Q: The target is an AcrR family transcriptional regulator from Acidobacteriota: MQKNKTDKRSRLIQTAAKLAYRQGFRKTTLADIAEEAQVPLGNVYYYFKTKDELAAAIVEHHLKQLETSRQSWEEMDSPKERLYACVQMTAENARALARGGCSVGTLCTELRKEGGALAKLAAVLFTEHLAWIEAQFRAMGGNDDVRGLAIHLLSALQGIAVLSNSFEEPALVALETGRLKDWIRAM

The starting binder is a nanobody, numbered sequentially: QWQLVESGGGLVQAGGSLRLSCTASGFTVEDGRVGWYRQTAGNEREWVAFIFLGGLTMYADSVKGRFTISRDNAKNTVYLQMNSLKPEDTAVYYCAARDYRRARNPDYWGQGTPVTVSS

This is the structural model for those sequences.
Amino acid sequence: MQKNKTDKRSRLIQTAAKLAYRQGFRKTTLADIAEEAQVPLGNVYYYFKTKDELAAAIVEHHLKQLETSRQSWEEMDSPKERLYACVQMTAENARALARGGCSVGTLCTELRKEGGALAKLAAVLFTEHLAWIEAQFRAMGGNDDVRGLAIHLLSALQGIAVLSNSFEEPALVALETGRLKDWIRAM
Amino acid sequence: QWQLVESGGGLVQAGGSLRLSCTASGFTVEDGRVGWYRQTAGNEREWVAFIFLGGLTMYADSVKGRFTISRDNAKNTVYLQMNSLKPEDTAVYYCAARDYRRARNPDYWGQGTPVTVSS
């Protein structure tokens, strides 16, 4: 009895995203995914003919995860509370960030080295997220440079992930996200 | 006023092709996520294809390789080229958009365009 095709593909993508995060996209082979997911290699080949197709699927996975998070935060009435929730997601992932960095940020950096269509594909993750952050600052009012504010926030969150990972120091995440929350509160 | 108008649906034989169009007014298709959902009787709408703010396209597994979504910014229109159509593609197709320039948005929906694929 065969589970539906969507169920199997989704599990392989989740496995691939986890492996790419843990050991890097470049090091992750279709055989690695098959072993981790406990399926024959031919099953992985059925869904993904090339590493480019795999990269696109991993980006798809992250895009859906971020969209789900943003939708959850949008249930709050206040744009300040939505921005707090965005920062809080980073704060709650302190140990994972210290261990492996930002899954989105590290993937984008890796795919940028690949160049071409993959680099552009990965950049959408930041483009979509930045646009959402900018809209929250716009809704708050009181500042004409909403894009500058959004870039500052996203840059800070990515820098926190890079430094906390580089030093293996989850406490840095708590300290710096606290500063970002204070900054948002003062607005 | 925000509006999405679908067109291009109809009756087609299996193996054939159709091109759906979604023209927006009050919203610039380049400023958000625009895509297609479909719905069969008695079921929830399911996503089919999206084109995102940065130009990324994504497809449901059931249509990958057969359907292509594209965007014409000058005409403020998103297209769904549907090739190698199958009877299971029979559904009402809805254009949907999310305007990322707004802080809180439900998806905006068109009226739907029916597609029937016969054997």
């Amino acid at each position: 009895m065969q589970k539906n095709k969507t169920d199997k593909r989704s599990r392989l993508i989740q496995t691939a995203a986890k492996l790419a995060y843990r050991q890097g996209f470049r090091k992750t082979t279709l055989a690695d995914i098959a072993e981790e997911a406990q399926v024959p290699l031919g099953n992985v080949y059925y869904y993904f003919k090339t590493k480019d197709e795999l990269a696109a699927a991993i980006v798809e996975h992250h895009l859906k995860q971020l969209e789900t998070s943003r939708q959850s935060w949008e249930e709050m009435d206040s744009p300040k509370e939505r921005l707090y929730a965005c920062v809080q997601m980073t704060a709650e992932n302190a140990r994972a960030l210290a261990r492996g960095g930002c899954s989105v940020g590290t993937l984008c950096t890796e795919l940028r080295k690949e160049g071409g269509a993959l680099a552009k594909l990965a950049a959408v993750l930041f483009t979509e997220h930045l646009a959402w952050i900018e809209a929250q600052f716009r809704a708050m009012g009181g500042n004409d440079d909403v894009r500058g504010l959004a870039i500052h926030l996203l840059s800070a969150l990515q820098g926190i992930a890079v430094l906390s990972n580089s030093f293996e120091e989850p406490a840095l995440v708590a300290l710096e996200t606290g500063r970002l929350k204070d900054w948002i509160r003062a607005m | 006023q925000w509006q999405l108008v679908e067109s291009g649906g109809g009756l087609v034989q299996a193996g054939g092709s159709l091109r759906l169009s979604c023209t927006a007014s009050g919203f610039t298709v380049e400023d958000g996520r625009v895509g297609w959902y479909r719905q069969t009787a008695g079921n929830e709408r399911e996503w089919v294809a999206f084109i995102f703010l940065g130009g990324l396209t994504m497809y449901a597994d059931s249509v990958k390789g057969r359907f292509t979504i594209s965007r014409d910014n000058a005409k403020n229109t998103v297209y769904l080229q549907m090739n190698s159509l199958k009877p299971e593609d029979t559904a009402v197709y809805y254009c949907a958009a999310r305007d990322y320039r707004r802080a809180r948005n439900p998806d905006y929906w068109g009226q739907g365009t029916p597609v029937t694929v016969s054997s």

A: All structures and outcomes here are predictions from computer-built interfaces, not measurements.

Q: The first round is L56→T in the binder's CDR2, where leucine rests against target L121 and V124. What happens?

A: The modelled interaction gets much stronger, making this the template, the best design so far. Threonine keeps both contacts, while binder W47 gains a hydrogen bond to target E60, and binder R104 one to the target's E75 backbone. The smaller side chain may let the nanobody settle better.

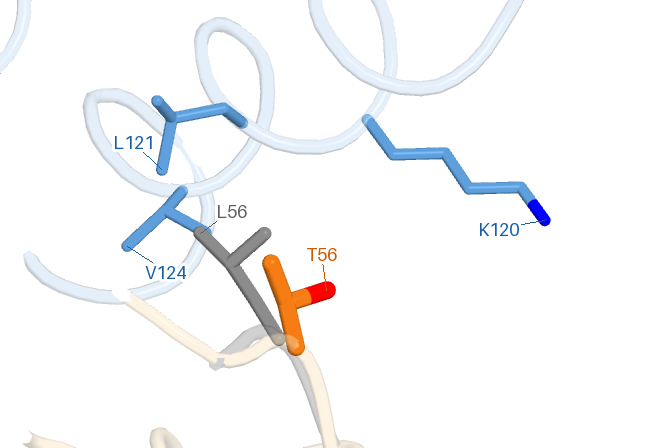
L56→T near target K120, L121 and V124, with the old side chain in gray laid onto the new pose, the new one orange and the target blue. Here and below, any dashes link polar atoms that lie close in one sampled model; the text counts only contacts that most of the models share.

Q: Binder R104, in CDR3, forms a salt bridge with target D77 and hydrogen-bonds to the E74 and E75 backbone. What about R104→G?

A: It is predicted to destabilize the complex greatly. Glycine only grazes the target, and binder A103 loses its backbone hydrogen bond to target Q136. Lost contacts and a looser loop could both contribute.

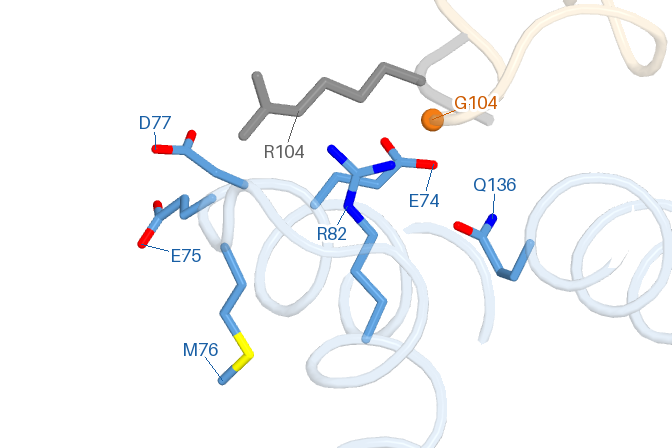
R104→G near target E74, D77 and R82.

Q: And T56→I + R102→S? Threonine touches target L121 and V124, while arginine just brushes A135.

A: The pair is far inferior by the score. The pose shifts, I56 retains only L121, S102 has no steady partner, and both hydrogen bonds gained in the first round disappear. Renewed bulk at 56 may be responsible, but neither substitution is tested alone.

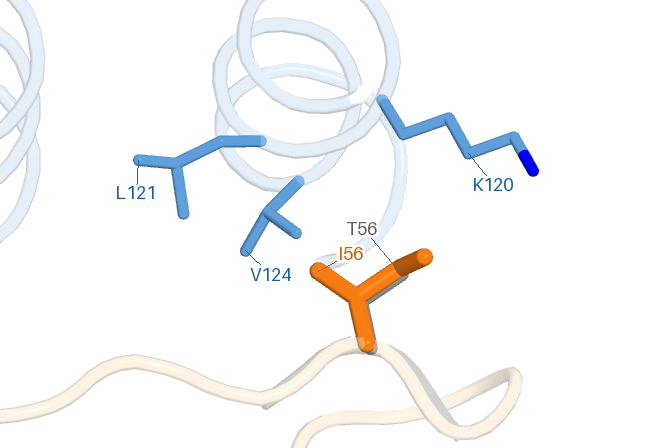
T56→I beside target K120, L121 and V124.

Q: Binder M58, in CDR2, lies against target E60, L63 and L121. How does M58→Y fare?

A: The modelled interaction gets weaker. Tyrosine hydrogen-bonds to E60 and still touches L121, but leaves L63, and binder W47 loses its own bond to E60. A rigid ring probably follows this surface less well than flexible methionine.

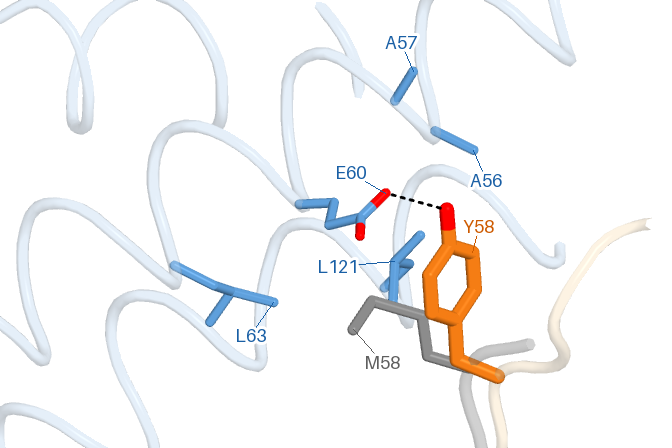
M58→Y among target E60, L63 and L121.

Q: What does R98→K do in CDR3, where arginine makes a salt bridge to target E67?

A: It is predicted to stabilize the complex and joins the template. Lysine preserves the bridge and also nestles against E67, suggesting that its slimmer tip fits better while supplying the same charge.

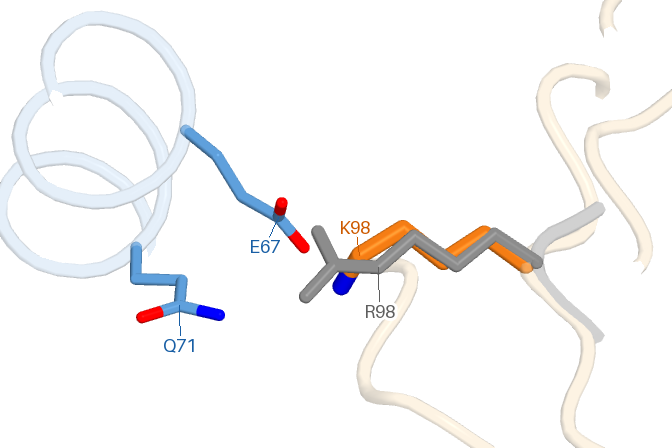
R98→K near target E67 and Q71.

Q: Nearby, binder Y100 hydrogen-bonds to target E128 and leans on both it and A131. What follows from Y100→M?

A: The score is essentially unchanged, so the template keeps tyrosine. Methionine touches both residues without the hydrogen bond. Binder R33 gains a salt bridge to E128, and binder R101 a backbone hydrogen bond to target R138, which may compensate.

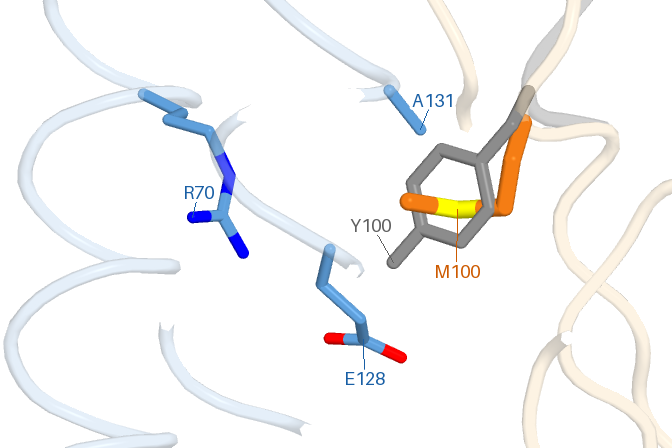
Y100→M beside target R70, E128 and A131.

Q: Back at the methionine touching target E60, L63 and L121, how does M58→R compare?

A: It is inferior by the score. Arginine forms a salt bridge with E60 and keeps L121, but the L63 contact and binder W47's hydrogen bond vanish, as with tyrosine. Pairing charges apparently does not repay those losses.

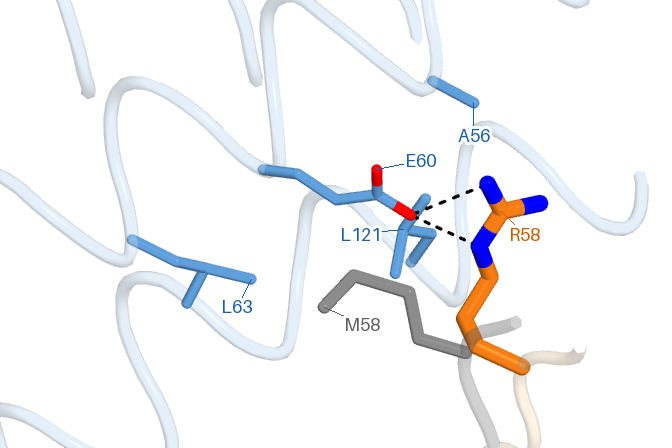
M58→R among target E60, L63 and L121.

Q: Binder F52, in CDR2, sits against target L63, V124 and E128, while binder D107 lies near the similarly charged target E67. What about F52→K + D107→K?

A: A large destabilization is predicted. No reliable pose emerges, so new contacts cannot be described. Putting a charge against nonpolar L63 and V124 is a plausible cost, though the two substitutions cannot be separated.

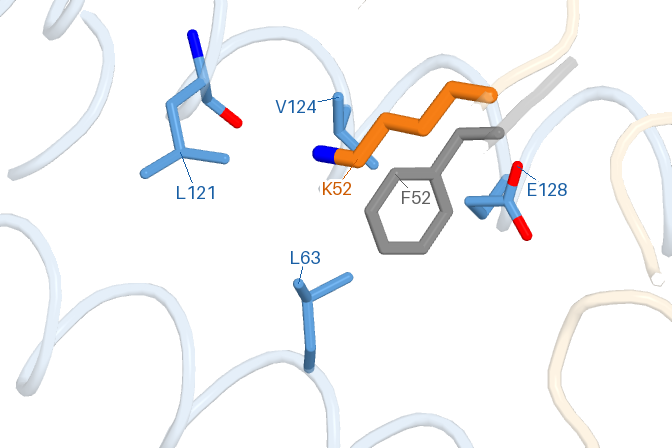
F52→K laid onto the earlier pose, near target L63, V124 and E128.

Q: Binder T57 makes only glancing contact with target L121. Does T57→V matter?

A: The modelled interaction stays about level, and the template stands. Valine also merely skims L121, so this CDR2 side chain probably contributes little to the interface.

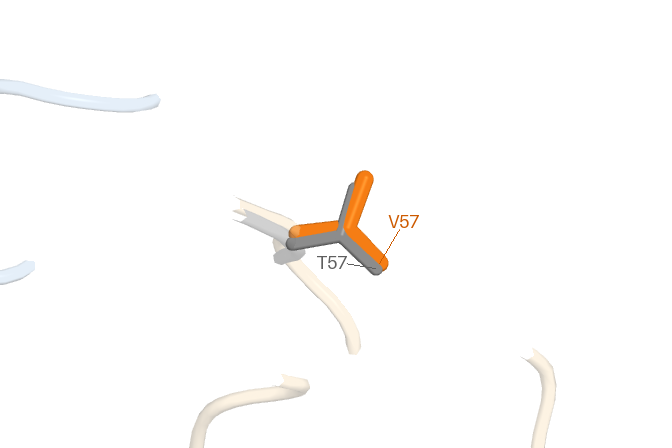
T57→V, with no target residue close enough to be drawn.

Q: In the template, R104 hydrogen-bonds to the target backbone at E74, E75 and M76, pairs with D77, and touches E74 and positively charged R82. What does R104→Q bring?

A: There is no appreciable change by the score, and arginine stays. Glutamine keeps the E74 backbone bond and contact with E74 and R82, now hydrogen-bonding to R82. That bond and relief from charge repulsion may offset its losses, whereas glycine has no side chain to hold these contacts.

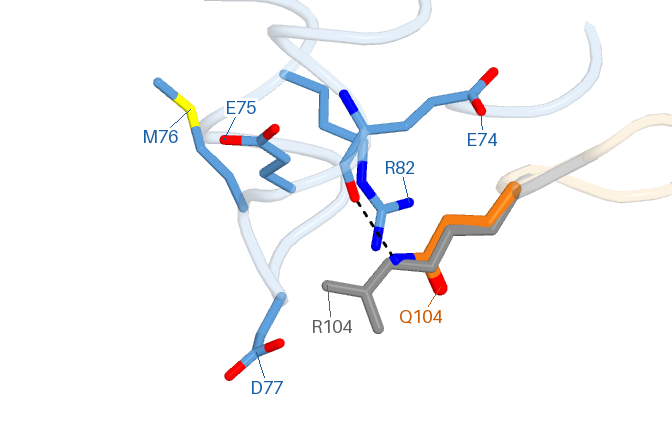
R104→Q near target E74, D77 and R82.

Q: How about F52→I, replacing the ring that meets target L63, V124 and E128?

A: The modelled interaction becomes much weaker. Isoleucine keeps V124 and E128 but misses L63, and binder T56 and M58 both lose target L121, although binder R33 gains a salt bridge to E128. The broad ring seems to seat the surrounding CDR2 residues.

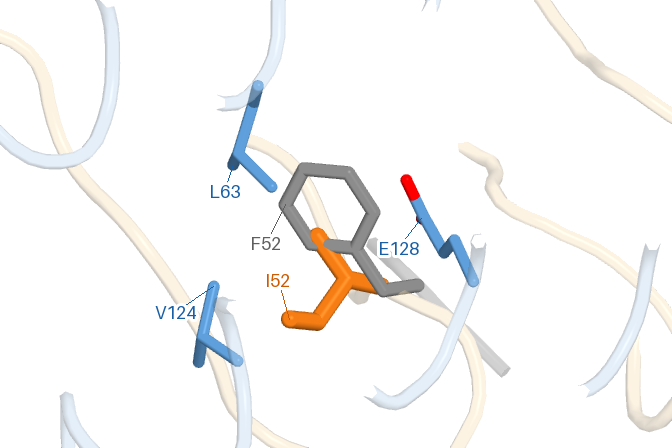
F52→I beside target L63, V124 and E128.

Q: Binder A103, in CDR3, has a backbone hydrogen bond to target Q136, and binder M58 covers target E60, L63 and L121. What comes of M58→N + A103→W?

A: Together they are predicted to destabilize the complex severely. Asparagine hydrogen-bonds to E60 but gives up L63. Tryptophan lies against target R70, E74, A131 and W132 without the Q136 bond, and binder K98 loses its bridge to target E67. The bulky ring may displace CDR3, but either substitution could be costly.

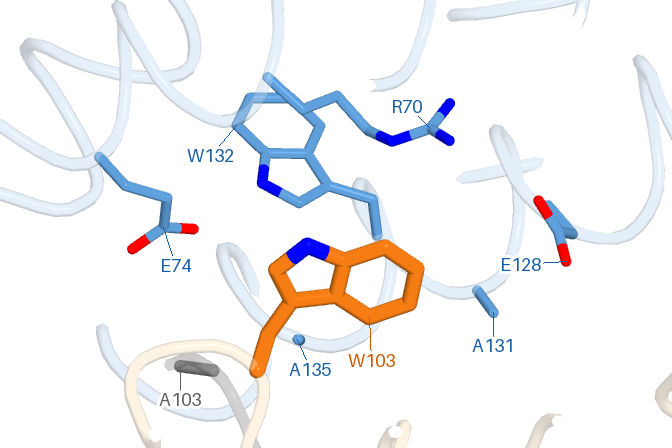
A103→W near target R70, E74, A131 and W132, with the old binder laid onto the new pose.

Q: And A103→N alone, starting from that same backbone bond to target Q136?

A: By the score, it is far inferior. Asparagine keeps the bond, adds a backbone hydrogen bond to target R82 and touches A139. Binder D61 ends up near target E53, another negative charge, but the contacts do not readily explain so large a drop.

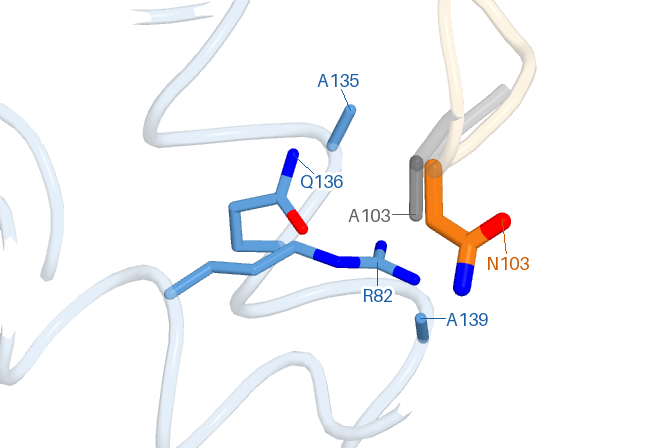
A103→N among target R82, Q136 and A139.

Q: In CDR1, binder R33 forms a salt bridge with target E67. What is the effect of R33→L?

A: The modelled interaction weakens sharply. Leucine scarcely reaches target E128, the bridge is gone, and binder T56 loses target L121. This acidic area probably calls for a long, positive side chain.

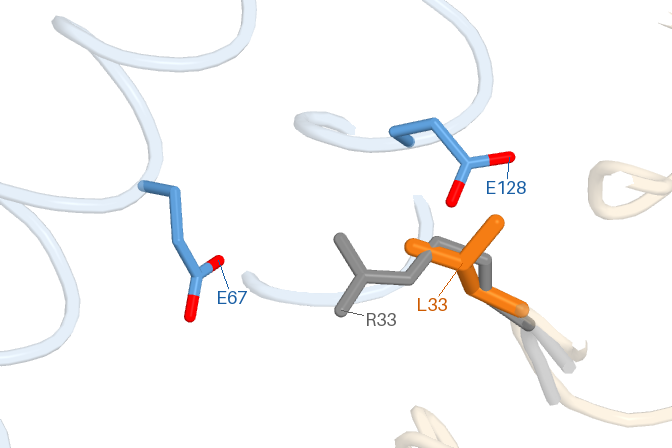
R33→L near target E67 and E128.

Q: What about A103→S + N105→Q? These CDR3 residues make backbone hydrogen bonds to target Q136 and E74, respectively.

A: The pair is superior by the score and enters the template. Both bonds persist, and serine adds a hydrogen bond to target R82, though binder R104 loses its bond to the target's E75 backbone. A small hydroxyl group may suit this spot, but the gain cannot be assigned to either substitution alone.

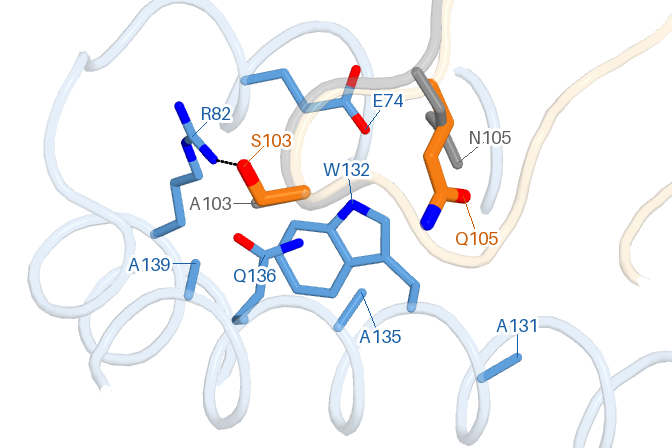
A103→S + N105→Q near target E74, R82 and Q136.

Q: With F52 still against target L63, V124 and E128, and binder T57 skimming target L121, how does F52→I + T57→Y fare?

A: It is predicted to destabilize the complex heavily. Isoleucine holds only E128, and tyrosine finds no lasting contact. Binder T56 and M58 lose target L121, and M58 also leaves L63. Since F52→I alone does similar harm, losing the phenylalanine is the likely main cause.

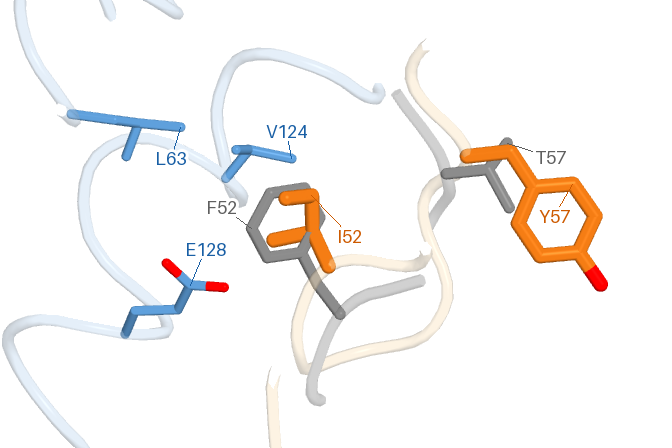
F52→I + T57→Y near target L63, V124 and E128.

Q: Which design is best overall?

A: The one carrying L56→T + R98→K + A103→S + N105→Q, far superior to the start by the score and with a confidently predicted interface: QWQLVESGGGLVQAGGSLRLSCTASGFTVEDGRVGWYRQTAGNEREWVAFIFLGGTTMYADSVKGRFTISRDNAKNTVYLQMNSLKPEDTAVYYCAAKDYRRSRQPDYWGQGTPVTVSS

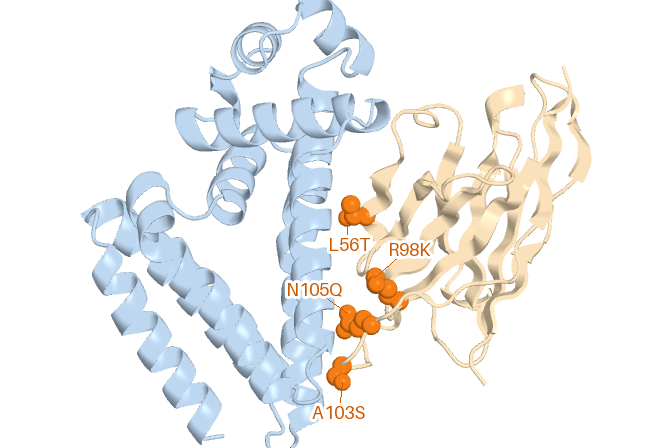
The whole final complex, with the target pale blue, the binder pale orange and side chains that differ from the start as orange spheres.

Q: What does this target want from a binder?

A: The predictions favor a close nonpolar fit to the target's helical patch of L63, L121 and V124, supplied by an aromatic ring at binder position 52, compact threonine at 56 and flexible methionine at 58. They also favor positive charges facing target E67, with arginine at binder 33 and lysine at 98.

Further along CDR3, they prefer small serine at 103 together with glutamine at 105, and a long hydrogen-bonding side chain at 104, arginine or glutamine, reaching target E74 and R82. Valine at binder 57 and methionine at 100 are tolerated.

The predictions argue against removing the ring at 52, the charge at 33 or the side chain at 104, against larger residues at 56 or 103, and against trading position 58's contact with target L63 for a polar bond to E60.